# Designing a minibinder for an MXAN-0049 immunity protein

The target is the Immunity MXAN-0049 protein domain-containing protein from Sorangium cellulosum.

Target sequence: MQGVKLPPDEAATVKRVVVETPMDEYPDHFMTLHGPVVSRRFIEALSRNGIDNFDGYHARLICPNIEIESYFVWNVVGRIACIDHGRAEYTTYKEKIARIQSLAIDESRTHGAKLFRLDEAPAVLLVAHDVRKAFASLTGVVLTEAEGWSDDHWF

Starting binder sequence: MIIFNPYNVDEEKLREIAKEELGIDDPSPEYAAVPIDENYYYLAVIQYDEEKDEERVRLFPMKKR

Predicted complex (target, then binder):
């Protein structure tokens, strides 16, 4: 999906995710073949912090002892081209970024956006520092500083 | 700026961890990580079941290296 809106008929279809692992509480964010799914609590936390530039498509988690209908396929819809190309280090393949050795962001290009996709690498989601607190009580979330980040470094 | 869940951009490392730690050497699933806390995560093995036409997710608790 990576920021592309679903057609209305696909958007209205409740997505089904069978989660084979029994858990007391499921993460507020995790990956599926539909892309990331998030809990209603996740969406409400973002909304309380003024973040609304995403689509949520209803999902049902089919778990060993419960079915949970308060999850959504989550698709952030905004893209901003904001790599500082003079400071960043990255490798291209077929004119697209293939690897990032050291990310650098030109903050003057973000224009105060709180959550968005990096247009040069749309799988990378960027969050403004002033909304970090929106994620503080959510599970399945790790936030890391974008400056100097390498894509061979994960959590 | 801050990156949200950066580990999701390096599936190849998760595949290697799945092979080494869980003995899963299967190219068909997608692999992802779900953070738990500073020491632990779930390795997610995400499989499409063609016979049942449904997606299945297994979560394996892992200790961070």
């Amino acid at each position: 999906m990576q920021g592309v809106k679903l057609p209305p008929d696909e958007a209205a279809t409740v997505k089904r995710v069978v989660v084979e692992t029994p858990m007391d509480e499921y993460p507020d964010h995790f990956m599926t073949l539909h892309g990331p799914v998030v809990s209603r609590r996740f969406i409400e936390a973002l909304s309380r912090n003024g973040i609304d530039n995403f689509d949520g498509y209803h999902a049902r988690l089919i778990c060993p002892n419960i079915e949970i209908e308060s999850y959504f396929v989550w698709n952030v819809v905004g893209r901003i081209a904001c790599i500082d190309h003079g400071r960043a280090e990255y490798t291209t393949y077929k004119e697209k970024i293939a690897r990032i050795q050291s990310l650098a962001i030109d903050e003057s290009r973000t224009h105060g956006a709180k959550l968005f996709r990096l247009d040069e690498a749309p799988a990378v989601l960027l969050v403004a520092h002033d909304v970090r607190k929106a994620f503080a009580s959510l599970t399945g979330v790790v936030l890391t500083e974008a400056e100097g980040w390498s894509d061979d470094h994960w959590f | 700026m801050i990156i949200f869940n950066p580990y999701n951009v390096d599936e190849e490392k998760l595949r290697e961890i799945a092979k080494e730690e869980l003995g899963i050497d299967d190219p068909s699933p997608e692999y992802a990580a779900v953070p738990i806390d500073e020491n632990y995560y779930y390795l997610a093995v995400i499989q499409y079941d063609e016979e049942k036409d449904e997606e299945r997710v297994r979560l394996f608790p892992m200790k961070k290296r």

All structures and binding effects described here come from computer predictions of the complex, not from measurements.

## Strand 3 and the sheet's edges

The first trial makes I46P in the binder's strand 3, where Ile46 rests against the target's Met31, Thr32 and Leu33. Engineered into the parent sequence, meaning the best design so far, the mutation greatly loosens predicted binding. Pro46 keeps Thr32 and Leu33 but loses Met31. Proline also lacks a backbone amide hydrogen and probably strains the strand. The parent sequence stays, as it does whenever a trial brings no improvement.

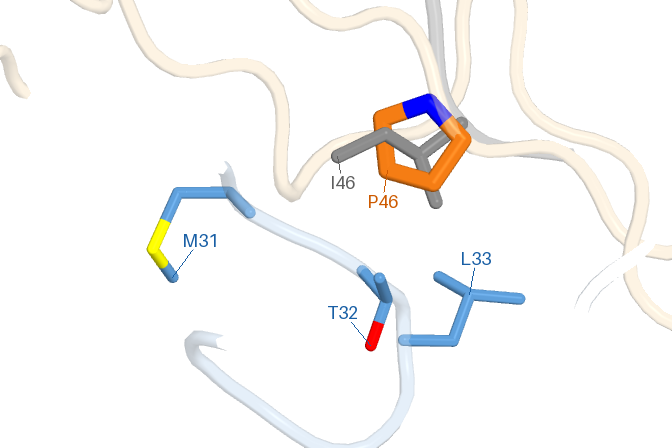
I46P beside target Met31, Thr32 and Leu33, with the old side chain gray, the new one orange and target residues blue. Throughout, dashed lines are the polar contacts of just the one model drawn; the discussion ignores those that don't recur across predictions.

I46V shortens the same isoleucine by one carbon. With valine present, the binder's hold is expected to loosen. Val46 reaches only the target's Leu33. Since valine suits strands well, lost reach is the likelier explanation here.

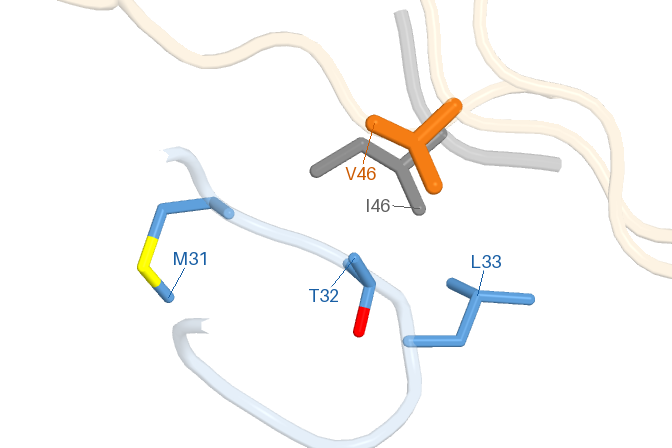
I46V with target Met31, Thr32 and Leu33.

Let's talk about I2N/V57D. Binder Ile2 contacts the target's Val127, His129, Arg132 and Leu143, while binder Val57 pairs its backbone with target Val18 and Glu20. Together the mutations leave predicted binding about the same. Asn2 gives up packing against Val127 and His129 and picks up target Thr144. Both positions keep their backbone hydrogen bonds, which may matter more than their side chains.

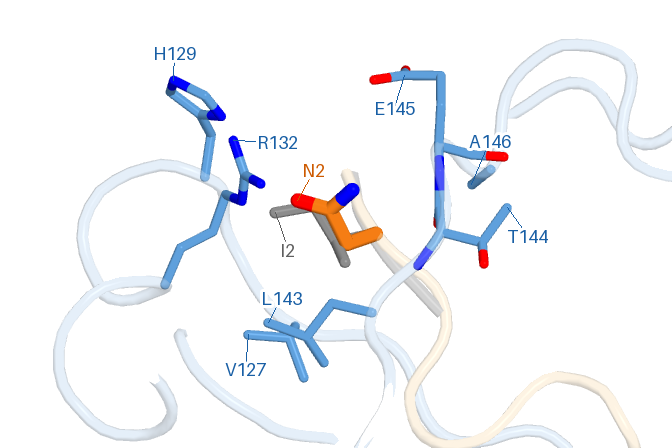
I2N with target Val127, His129, Arg132, Leu143 and Thr144.

I46Q/K64L replaces Ile46, against target Met31 through Leu33, and the binder's loop residue Lys64, against target Phe155. In the model, this variant seems to bind less strongly than the parent sequence. Leu64 still meets Phe155, but Gln46 misses Met31. A polar amide may suit this largely nonpolar patch poorly, though the two effects cannot be separated.

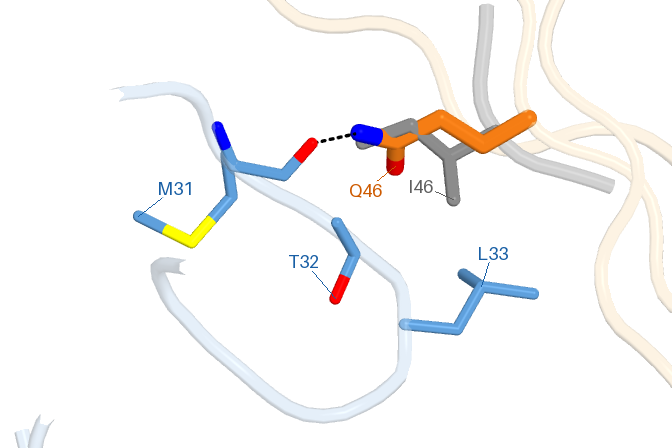
I46Q with target Met31, Thr32 and Leu33.

I46L/Q47R changes Ile46 on that same patch, along with its neighbor Gln47, which only grazes target Leu33. With this pair, predicted binding comes out stronger, and both mutations enter the parent sequence. Leu46 retains Met31, Thr32 and Leu33, Arg47 remains peripheral, and binder Arg58 gains a salt bridge to target Glu20. Leucine branches farther from the backbone than isoleucine and may fit the patch better, but neither mutation can take the credit alone.

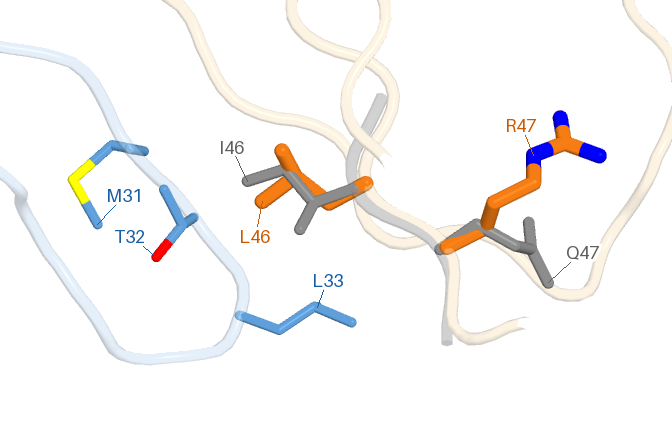
I46L/Q47R with target Met31, Thr32 and Leu33.

## The N-terminal strand and loop

I3T alters a strand 1 isoleucine that lies against the target's Val124, Ala146 and Trp149 and pairs with the backbone of its Thr144. Following the mutation, the modelled complex shows essentially unchanged binding. Thr3 loses Val124 but adds a hydrogen bond to the Thr144 backbone, perhaps offsetting the smaller nonpolar surface.

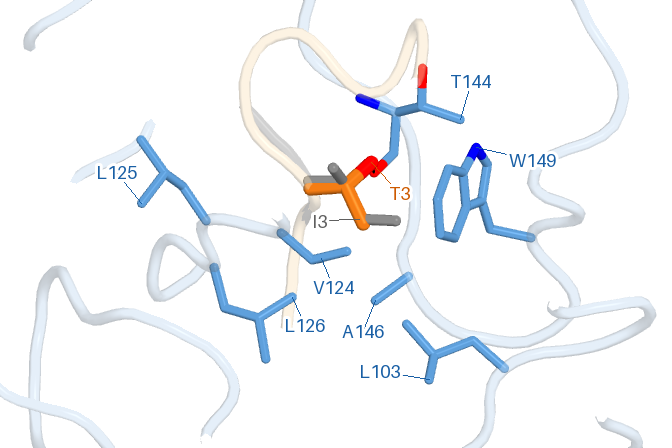
I3T with target Val124, Thr144, Ala146 and Trp149.

I2E/R58Y replaces Ile2, beside target Val127, His129, Arg132 and Leu143, and Arg58, which forms the salt bridge to target Glu20. Built into the parent sequence, the pair preserves predicted binding. Glu2 loses packing against Val127, His129 and Arg132, but keeps its backbone pairing and hydrogen-bonds to the backbone of target Glu145. Tyr58 touches Glu20 without a salt bridge, suggesting that this charge pair is dispensable.

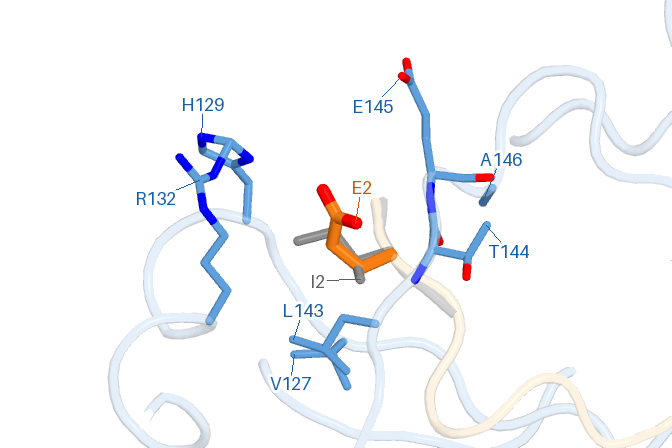
I2E with target Val127, His129, Arg132, Leu143 and Glu145.

V9S changes a binder loop valine that touches the target's Trp154 and Phe155. With serine in place, the binder's grip is expected to hold. Ser9 has no lasting target contact, but binder Pro35 now meets Trp154 and binder Arg65 bonds to the Phe155 backbone. The target's tail may simply find other partners.

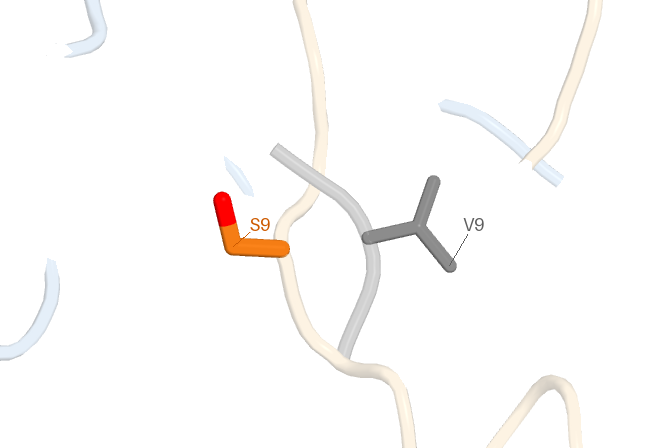
V9S, with the old binder laid onto the new pose and no target residue close enough to draw.

Consider F4Q. Binder Phe4 nestles among the target's His29, Phe42, Trp74, Leu125, Phe135, Val141 and Leu143. The mutation makes little difference to computed binding. Gln4 keeps the backbone bond to Leu125 but touches only Leu125, Val141 and Leu143. Removing a ring from an aromatic pocket is usually costly, and the contacts do not explain this tolerance.

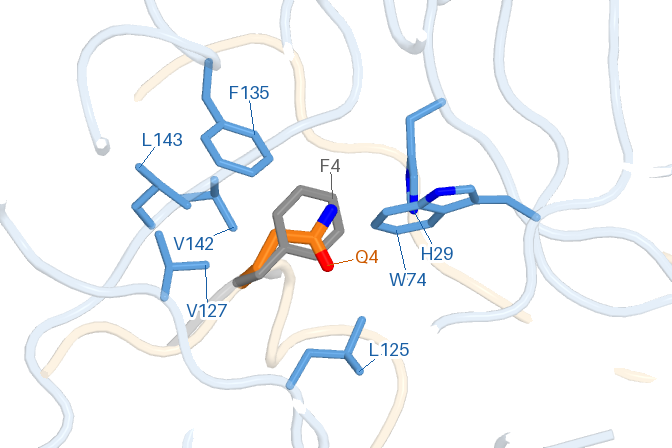
F4Q with target His29, Trp74, Leu125, Phe135 and Leu143.

## The sheet face and the N-terminal segment

Y42L replaces a strand 3 tyrosine that lies against target Met23 and Pro27. The variant appears, in prediction, to bind less strongly than the parent sequence. Leu42 keeps Pro27 but loses Met23, and binder Val34 also loses contact with Pro27. The longer aromatic side chain probably spans a gap that leucine cannot.

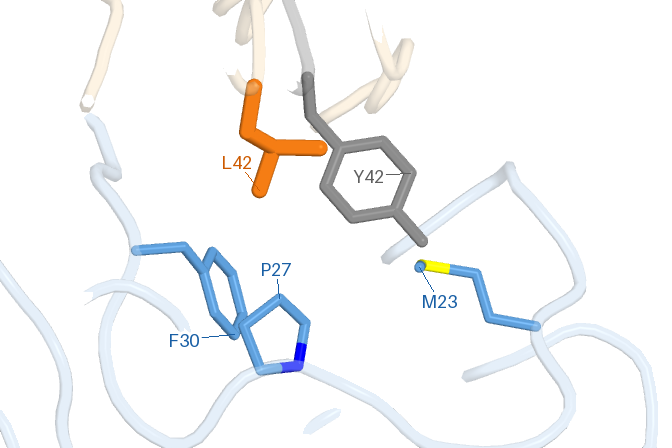
Y42L with target Met23, Pro27 and Phe30.

Y48F removes the hydroxyl from binder Tyr48, which only brushes target Leu33. With phenylalanine, predicted binding comes out about equal to that of the parent sequence. Phe48 makes the same glancing contact, so the hydroxyl appears to contribute little.

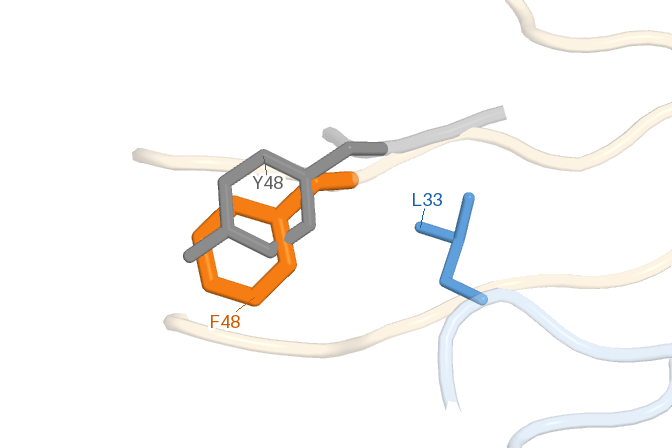
Y48F with target Leu33.

A32G removes the methyl group by which binder Ala32, in strand 2, touches target Met31. After this change, the complex shows about the same computed binding. Gly32 makes no consistent contact, which suggests that this small patch of packing is expendable.

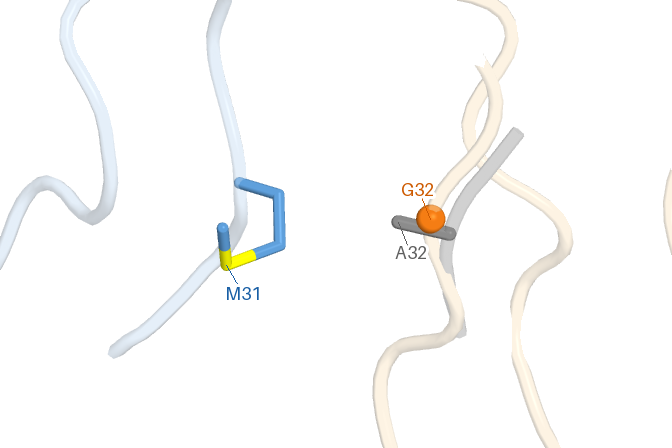
A32G with target Met31.

I2L returns to the isoleucine beside target Val127, His129, Arg132 and Leu143. Introduced into the parent sequence, it preserves modelled binding. Leu2 keeps all those neighbors and adds target Thr144. Every residue tried here retains the backbone bond to Val127, a plausible reason for the position's tolerance.

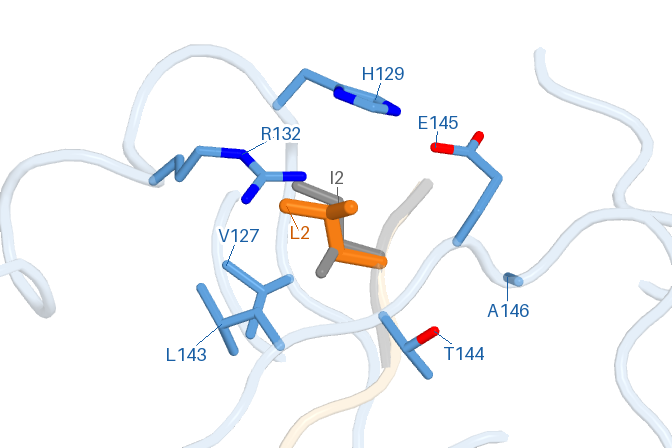
I2L with target Val127, His129, Arg132, Leu143 and Thr144.

P6V/L14F changes the binder's loop residue Pro6, against target Val142, Thr144 and Trp149, and its helix residue Leu14, against target Phe155. When both mutations are present, the binder's hold is predicted to loosen. Val6 leaves proline's partners for target His29, while Phe14 touches both Trp154 and Phe155 on the target. Losing proline's rigidity may reshape the loop, although the bulkier Phe14 could also be responsible.

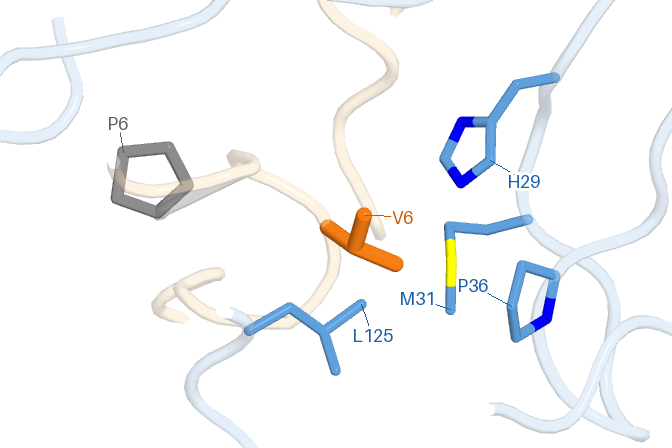
P6V with target His29, Met31, Pro36 and Leu125, the old binder laid onto the new pose.

## The strand 4 edge

Let's turn to L59R. Binder Leu59 rests against target Thr21 and hydrogen-bonds to it through the binder's backbone. The mutation hurts predicted binding severely. Arg59 finds no stable contact, the binder shifts on the target, and binder Pro6 and Glu30 also lose packing. A long, charged side chain seems hard to accommodate here.

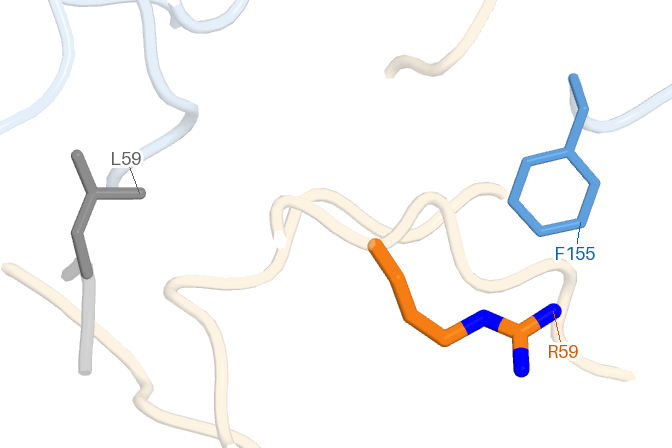
L59R with target Phe155, the old binder laid onto the new pose.

E30D/L59Q shortens Glu30, a strand 2 residue touching target Leu33, and again replaces the leucine at target Thr21. This variant seems, by prediction, to bind far less strongly than the parent sequence. Yet Asp30 keeps Leu33, and Gln59 keeps Thr21 and adds target Met23, so the local contacts do not explain the loss. Taken with L59R, the result suggests a need for a nonpolar residue at 59, though E30D may contribute.

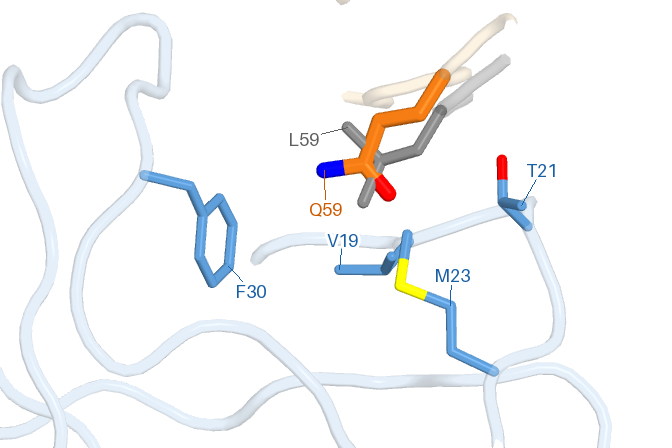
L59Q with target Val19, Thr21, Met23 and Phe30.

E55V replaces a glutamate that touches the target's Val17, Thr32 and Leu33, hydrogen-bonds to its Thr32, His34 and Leu33 backbone, and pairs with its Val18 backbone. With valine, predicted binding comes out stronger, and the mutation is kept. Val55 preserves the Val18 pairing and lies against Leu33 and His34, while binder Val57 gains contact with Thr32. The glutamate's other hydrogen bonds disappear, as does binder Arg58's salt bridge. Valine's preference for strands, and no longer having to strip water from a carboxylate, may outweigh those losses.

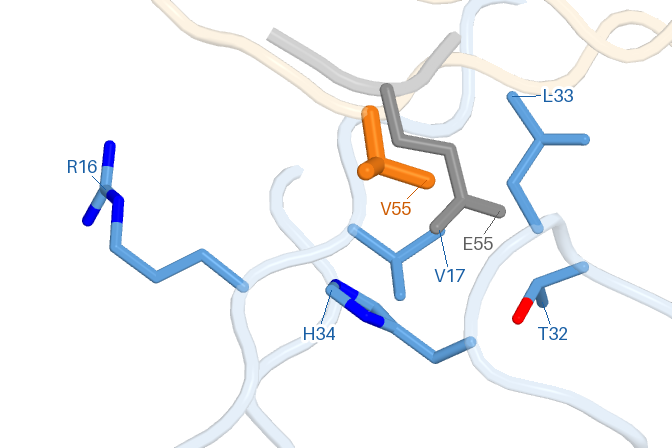
E55V with target Arg16, Val17, Thr32, Leu33 and His34.

## The whole interface

The best design carries I46L/Q47R/E55V. It is predicted to bind far better than the starting binder, and its interface is modelled with confidence.

Final binder sequence: MIIFNPYNVDEEKLREIAKEELGIDDPSPEYAAVPIDENYYYLAVLRYDEEKDEVRVRLFPMKKR

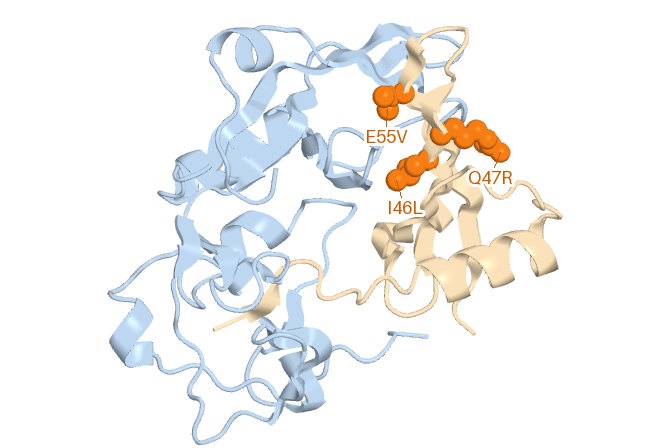
The final complex, with the target pale blue, the binder pale orange and side chains that differ from the start as orange spheres.

The predictions favor a binder that pairs its backbone with the target in two places: strand 1 along target Leu125, Val127 and Thr144, and strand 4 along target Val18 and Glu20. Around the target's Met31 to His34 stretch, they favor nonpolar side chains, with valine at binder position 55 and leucine at 46, tested only alongside Arg47. They also favor keeping binder Leu59 against target Thr21 and the long aromatic Tyr42 against target Met23 and Pro27.

Binder positions 2, 3, 4, 9, 32, 48, 57 and 58 accept the substitutions tried with little predicted effect, even where much packing is lost. The predictions argue most strongly against proline at 46, arginine at 59 and the E30D/L59Q pair. They also discourage shortening the side chain at 42 or 46, and the pairs I46Q/K64L and P6V/L14F.